Client: My target is the dehydratase GME11372 from Pestalotiopsis microspora, possibly just one domain of it. What is the site like?

Consultant: It spans a strand, a helix and nearby loops, with hydrophobic side chains bordered by charged ones. All structures and binding effects here are predicted by computation rather than measured in a laboratory.

Client: The target sequence is: MSSQPAADDVIGCLAAVYDWAESFDTKDWDRLRTVLAPTMRIDYTQVMGKIWESMPADDFIPLASDPKFLGNPLLKTQHFIGASKWEKTSDDEITGRHQVRVAHQRYADSGMKEVAKKGHAHGGATTWFKRVDGVWKFAGLCPDIRWSEYNYDEMFGEN

My starting nanobody is: EVQLVESGGGVVQPGRSLRLSCAASGFRFDMHAMHWVRQAPGKGLEWIGNINILGSTYYNPSLKSLVTISRDDSTNTLYLQMNSLRAEDTAIYYCARGKSASGRNYGDLGYFDYWGKGTLVTVSS

Computed backbone of the complex, before any changes:
């Protein structure tokens, strides 16, 4: 039976999703490790046609931080998490639903002055959280990109 | 039981292209980075490259412009496309399963836990 979470639960999940977004936007992979649950649900049905129901965090981090993906040192991002709704699905599980925008800007070289490409994604996301030792941890996501602009499709891969 | 079966080898003329396949079974193919390695006659093992579960590829810099690695998770198949083949590309080509999803534990040959039997490619005029 699902229910509306208590305020302290929501504050905990907000902190986790903030640290999730900030980890990518500042490329702080050590911070990312501290916010992740031990295993994660990665629902990339929309973007890749695949679901990993129980991906270990230790596998997720090297994938996310890949230099041909979000670890590209020439790529700046901003993950904007907007208005959110929360549903407590069990004592230790919460689902979030969010408005989301992600800005992307890739620079031509390490001087980080000349913009080579930009592209942005707009939509929402579902997120999952697990309480681990009394702390709400980020436990997965399902992106829901509704539209994109500029060179979004070209933001990842070889420089 | 984990199985990796390479195919597509044979005798080919210099300058031609060749595609090798590796059929995988007995494990979650979509949870492992996959690698190609070769061994020329009388030589040591040479890492060619890999592909992680998200499709990102990394290549030995000496081979980067000559090869392309791809995967098809719906058929559990790994591919190696080789172009502009030279006599020095004569080798046994092996498919190897990475221990992790990312393959970012470098081109270290100790990071593979299962190997195929290999397929021989002979480049000969």

Numbering runs sequentially along each chain, with no antibody scheme. How do the two meet?

Consultant: The binder's three loops, CDR1, CDR2 and CDR3, gather around target Trp52 and Leu63, while its framework Asp73 forms a salt bridge with target Lys50. Each trial edits the best design so far, the template, and is compared with it.

Client: The first trial is S100G, in CDR3. What happens?

Consultant: It is predicted to be harmless but no help, so the template stays. Serine and glycine alike only graze target Asp59, and the contact changes elsewhere have little net effect.

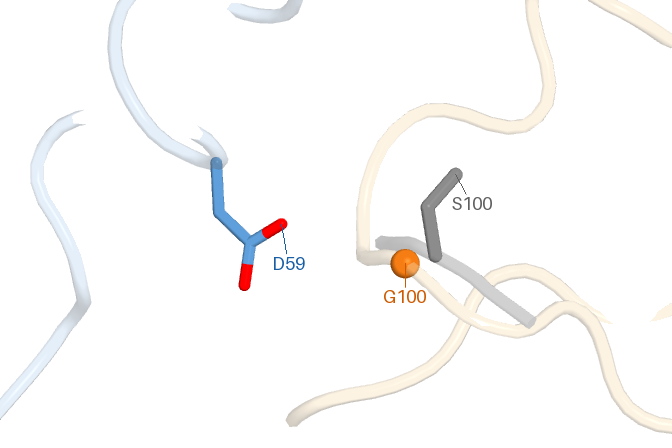
S100G beside target Asp59, with the old side chain in gray, the new in orange and target residues in blue. Each close-up shows one of several predicted models, with close polar atoms joined by dashes; a bond that most other predictions lack is treated as absent in the text.

Client: What about D30G, in CDR1?

Consultant: That edit is predicted to impair binding and is dropped. The backbone hydrogen bond to target Trp52 survives, but binder Asn52 loses its bond to target Asp66, and binder Arg71 comes close to target Lys50. Repulsion between those positive charges may contribute.

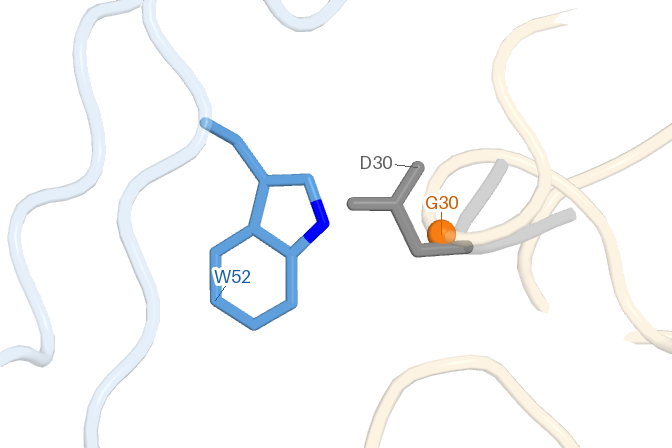
D30G with target Trp52.

Client: And I53V, in CDR2?

Consultant: It is computed to be slightly favorable, and Val53 enters the template. Valine is a carbon smaller yet rests against the same target residues, Trp52 and Leu63, so the contacts don't explain the small gain.

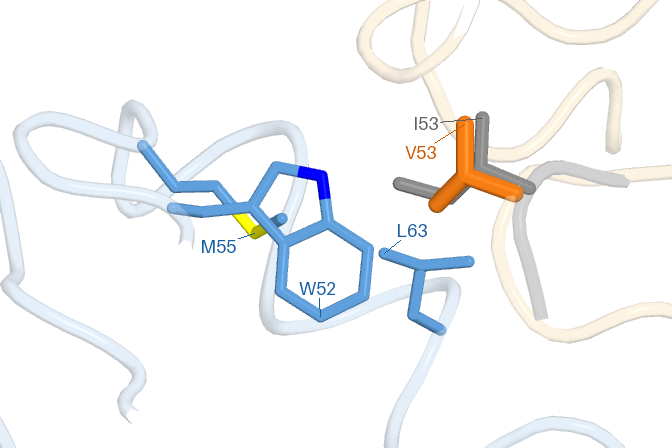
I53V with target Trp52, Met55 and Leu63.

Client: How does A101P, in CDR3, fare?

Consultant: It is computed to be neutral, so alanine stays. Alanine lies against target Asp59, and proline reaches Leu63 as well. Meanwhile binder Leu54 loses contact with target Trp52, which may offset that gain.

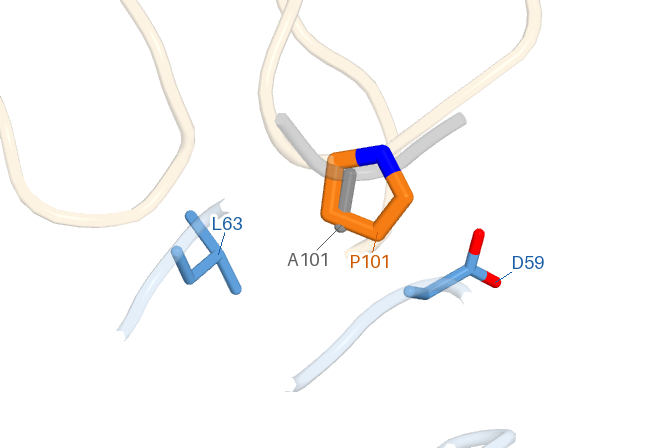
A101P with target Asp59 and Leu63.

Client: Suppose D30Y and M31Q change CDR1 together.

Consultant: The pair is predicted to improve binding, and both are carried forward. Binder Asp30 offers only a backbone hydrogen bond to target Trp52, whereas Tyr30 lies along target Lys50, Ile51 and Trp52 and bonds to the Ile51 backbone. Binder Gln31 keeps methionine's contact with target Trp52 and adds hydrogen bonds to that strand.

The pose also shifts, pairing binder Arg28 with target Glu53 in a salt bridge and binder Ser56 with target Asp66 in a hydrogen bond. A broad ring and a polar amide plausibly suit a strand with accessible side chains and backbone, but this trial cannot divide the credit.

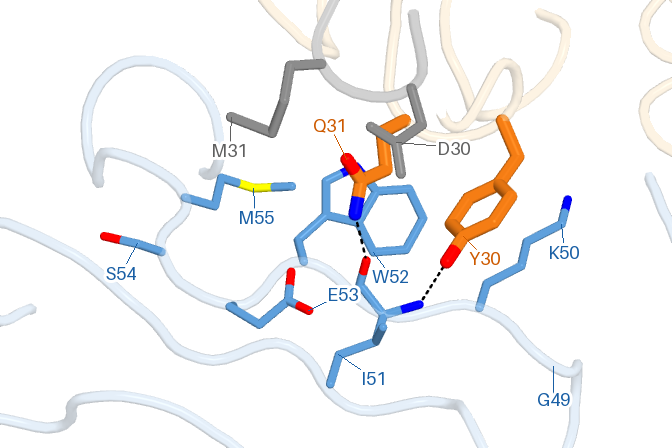
D30Y and M31Q along target residues Gly49 to Met55.

Client: What comes of Q31W with S102N, in CDR1 and CDR3?

Consultant: Together they are predicted to be very harmful. Binder Trp31 spreads over target Trp52, Glu53 and Ser54 but gives up glutamine's hydrogen bonds. Binder Asn102 still bonds to target Asp59, though without serine's backbone bond, and the salt bridge from binder Asp73 to target Lys50 disappears. More surface contact apparently fails to replace those polar links, though neither edit can be singled out.

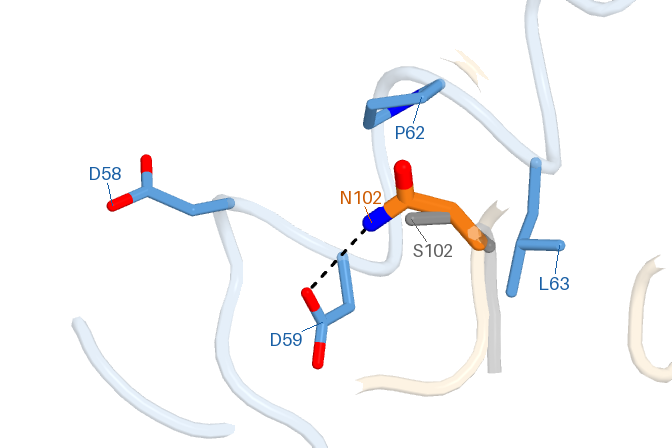
S102N with target Asp58, Asp59, Pro62 and Leu63.

Client: And Y30G combined with the CDR3 edits S102L and R104E?

Consultant: That set is computed to be strongly unfavorable, and no reliable pose emerges. It removes the tyrosine on the target strand, the serine bonded to target Asp59 and the arginine against target Pro62. Glutamate near an acidic helix could be repelled, but that is conjecture.

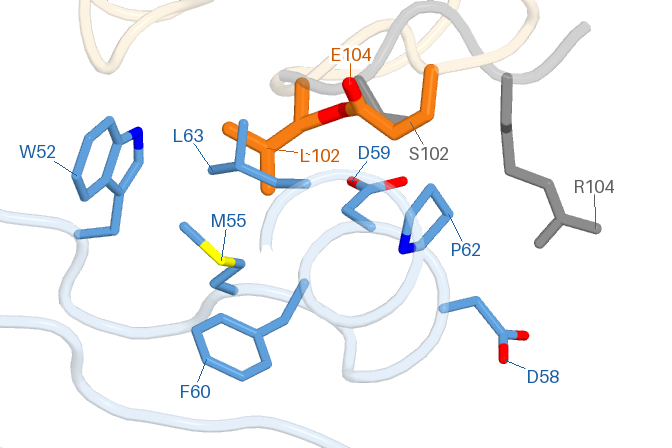
S102L and R104E with target residues including Asp58, Asp59, Pro62 and Leu63.

Client: What does Y30G do alone?

Consultant: It is predicted to be harmful, so tyrosine stays. Its broad contact with the target strand shrinks to a backbone hydrogen bond with Lys50, and binder Arg28 loses its salt bridge to target Glu53. This suggests the tyrosine side chain helps hold CDR1 in place.

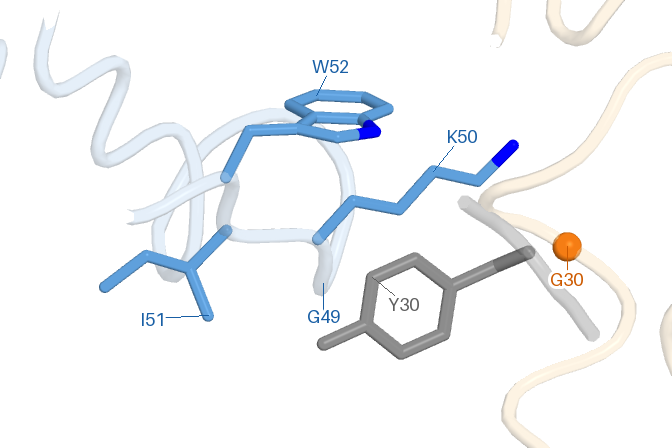
Y30G with target Gly49, Lys50, Ile51 and Trp52.

Client: How about Y30D with A101L?

Consultant: They are predicted to impair binding greatly. Binder Asp30 hardly reaches target Lys50, despite their opposite charges, and the binder's Arg28 salt bridge goes again. Binder Leu101 keeps the backbone bond to target Asp59 and adds contact there. Losing the ring is a likely cost, but leucine's share is unknown.

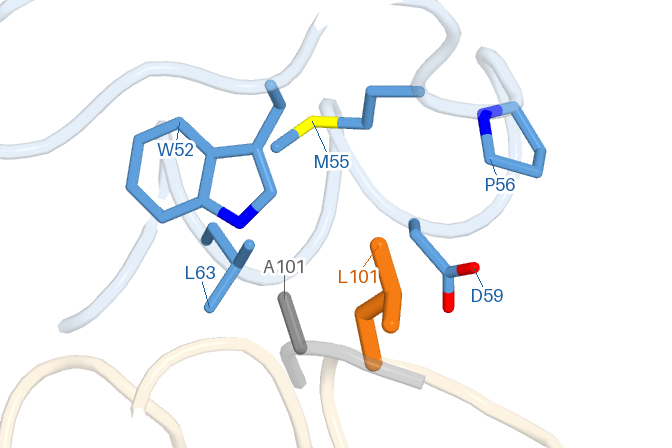
A101L with target Trp52, Met55, Pro56, Asp59 and Leu63.

Client: What if S56R, in CDR2, accompanies A101Y?

Consultant: The combination is computed to be highly unfavorable. In the template, these small residues hydrogen-bond to target Asp66 and, through the backbone, Asp59. Bulkier ones may not fit, but the new pose is too uncertain to show that.

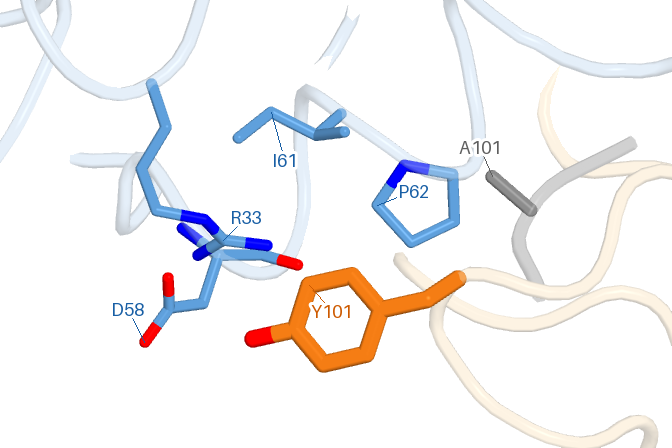
A101Y with target Arg33, Asp58, Ile61 and Pro62, the old binder laid onto the new pose.

Client: What does S100G do on the present template?

Consultant: Here it is predicted to impair binding and is not kept. Binder Ser100 now hydrogen-bonds to target Asp59, so glycine removes a working hydroxyl, which may explain the difference from the first trial. Binder Gln31 also loses its backbone bond to target Trp52.

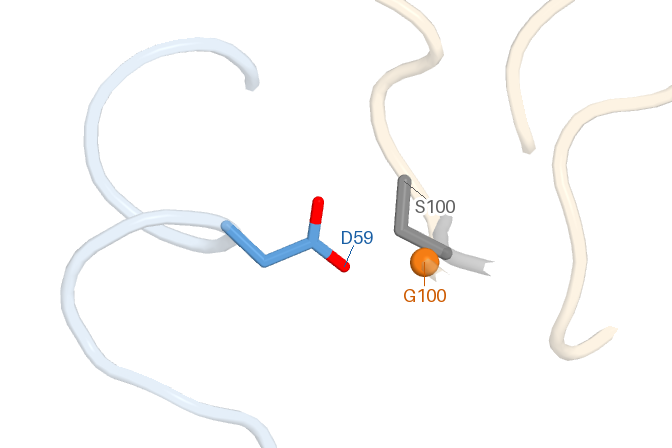
S100G with target Asp59.

Client: Take Y30W, S56H and S102M, one edit in each loop.

Consultant: They are predicted to be very harmful. Each puts a larger residue where the template makes a hydrogen bond, to target Ile51, Asp66 and Asp59 respectively. Without a trustworthy pose, the damage cannot be traced to any one of them.

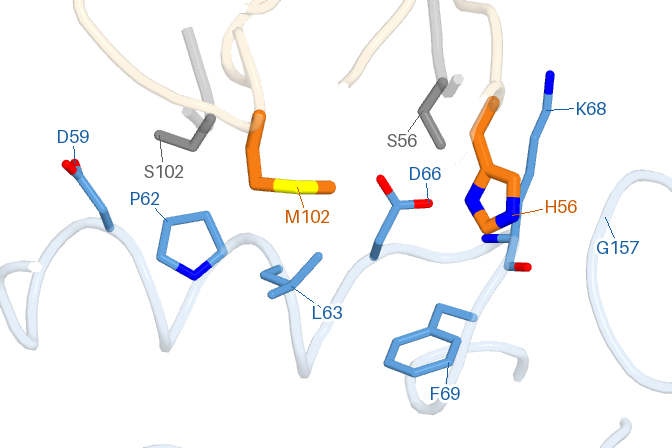
S102M and S56H with target residues including Asp59, Leu63, Asp66 and Lys68.

Client: And Q31F with V53I?

Consultant: This pair is computed to be strongly unfavorable. Binder Ile53 touches the same target residues as valine. Binder Phe31, however, trades glutamine's bonds with target Ile51 and Trp52 for contacts with Gly49 and Lys50, while the binder's Tyr30 hydrogen bond and Arg28 salt bridge vanish. Since isoleucine and valine differ only slightly in the earlier trial, phenylalanine is the likelier cause.

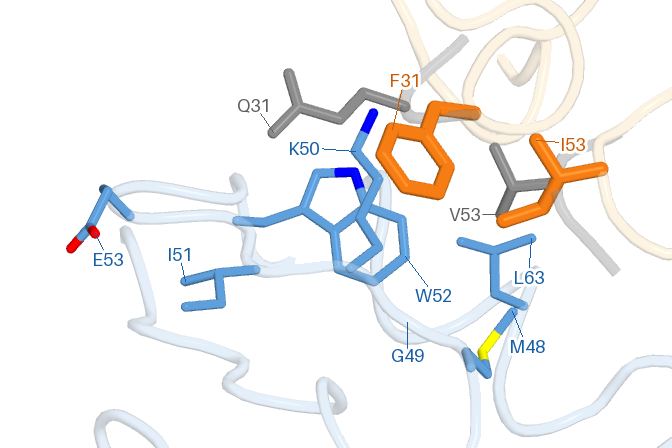
Q31F and V53I with target residues Met48 to Glu53 and Leu63.

Client: What about S56D by itself?

Consultant: It is predicted to impair binding severely. Serine's hydroxyl can donate a hydrogen bond to target Asp66, whereas aspartate would bring a like charge. Repulsion is a reasonable inference, although no dependable pose confirms it.

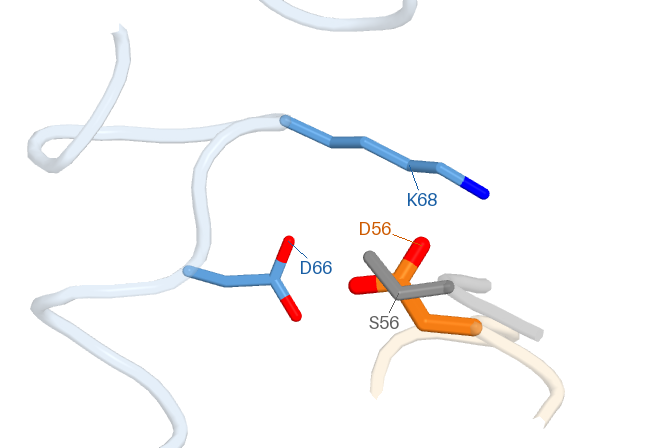
S56D with target Asp66 and Lys68.

Client: And S56D together with R28Y, in CDR1?

Consultant: That is also predicted to be very harmful, again with an uncertain pose. It removes both the serine bonded to target Asp66 and the arginine paired with target Glu53. S56D alone is already so costly that this says little about R28Y.

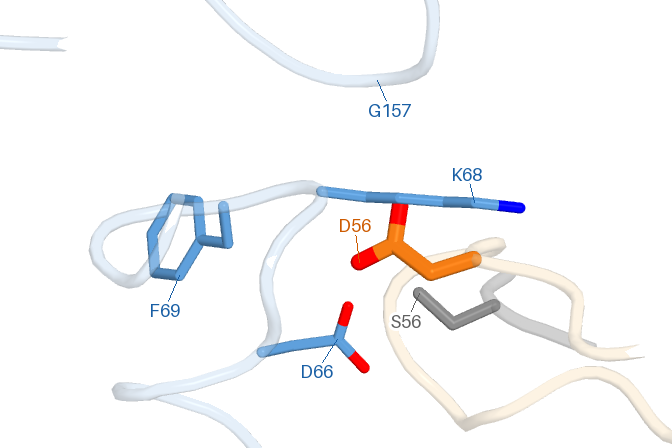
S56D with target Asp66, Lys68, Phe69 and Gly157.

Client: How does Y30Q turn out?

Consultant: It is computed to be highly unfavorable. Binder Gln30 bonds to target Ile51 and Trp52 but lacks tyrosine's contact with Lys50. The pose shifts, and the binder loses its Gln31 hydrogen bonds and Arg28 salt bridge. Hydrogen bonding at position 30 seems a poor substitute for the ring.

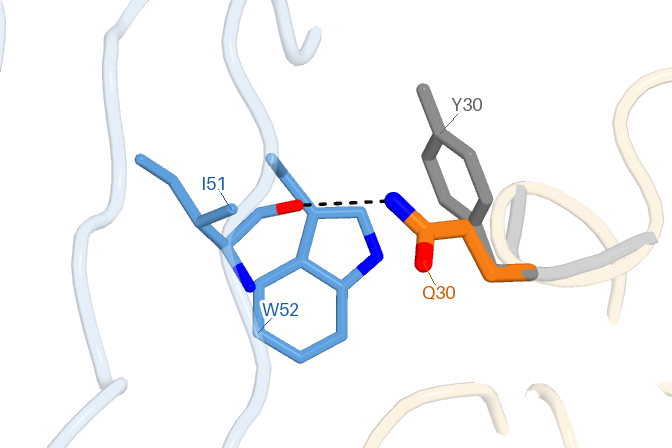
Y30Q with target Ile51 and Trp52, the old binder laid onto the new pose.

Client: What do S100G, A101P and Y106R do together in CDR3?

Consultant: They are predicted to be helpful, and all three join the template. Binder Gly100 gives up the hydrogen bond to target Asp59, and Pro101 loses alanine's backbone bond to it, but the proline ring nestles among target Trp52, Met55, Asp59 and Leu63. Binder Arg104 also gains contact with target Asp59, while position 106 has no lasting target contact before or after.

Filling that largely hydrophobic patch may outweigh the lost bonds. Still, A101P alone is neutral on an earlier template and S100G alone is unfavorable on this one, so the credit belongs to the combination.

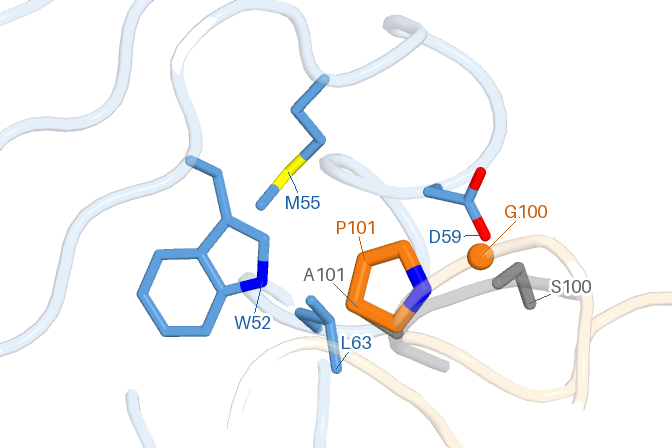
A101P and S100G with target Trp52, Met55, Asp59 and Leu63.

Client: And F112L, also in CDR3?

Consultant: It is predicted to improve binding and is kept. Neither phenylalanine nor leucine touches the target consistently, so direct contacts don't explain it. Binder Arg104 gains a hydrogen bond to the backbone of target Asp58, perhaps because the loop settles differently.

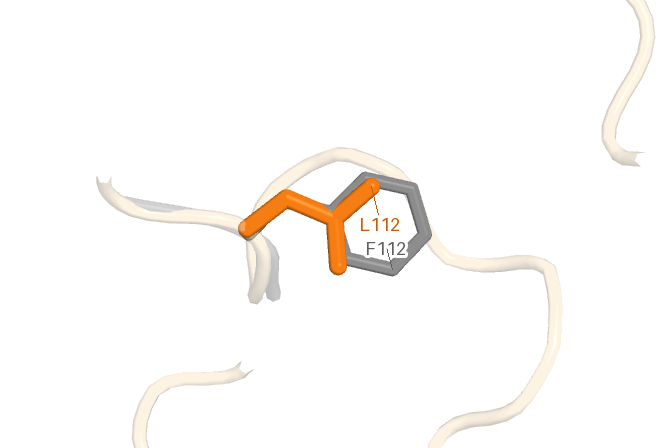
F112L, with no target residue close enough to be drawn.

Client: Which design comes out best overall?

Consultant: The one carrying D30Y, M31Q, I53V, S100G, A101P, Y106R and F112L. It is predicted to bind far better than the start, with a confidently modelled interface.

Its sequence is: EVQLVESGGGVVQPGRSLRLSCAASGFRFYQHAMHWVRQAPGKGLEWIGNINVLGSTYYNPSLKSLVTISRDDSTNTLYLQMNSLRAEDTAIYYCARGKGPSGRNRGDLGYLDYWGKGTLVTVSS

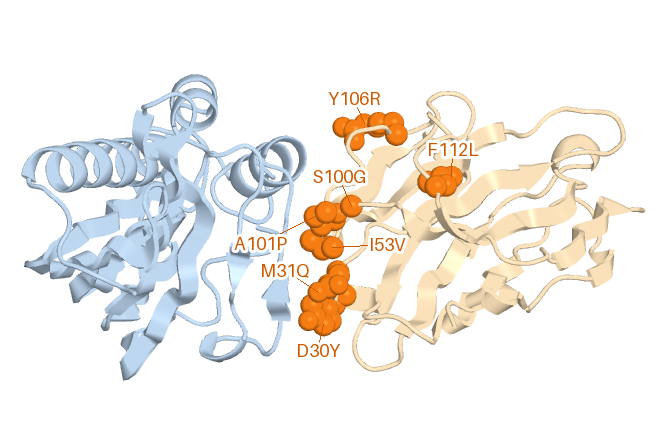
The whole final complex, with the target pale blue, the binder pale orange and side chains that differ from the start as orange spheres.

Client: So what does this target want from a binder?

Consultant: Along the target strand from Lys50 to Trp52, the predictions favor tyrosine at binder position 30 and glutamine at 31, combining surface contact with hydrogen bonds to the backbone. Salt bridges flank them, from binder Arg28 to target Glu53 and binder Asp73 to target Lys50.

Over target Trp52 and Leu63, they favor the compact nonpolar group of binder Val53, Leu54 and Pro101, with the proline accompanied by Gly100 and Arg106. The target's acidic residues suit donors and positive charge: binder Asn52 and Ser56 meet target Asp66, while binder Ser102 and Arg104 meet target Asp59. Binder Leu112 appears to help indirectly.

The predictions argue against glycine, aspartate or glutamine at 30 and against aspartate at 56. Aromatic residues at 31 and larger side chains at 56 or 102 also fare badly, as do leucine and tyrosine at 101, but these appear only in combined edits, so those warnings are less certain.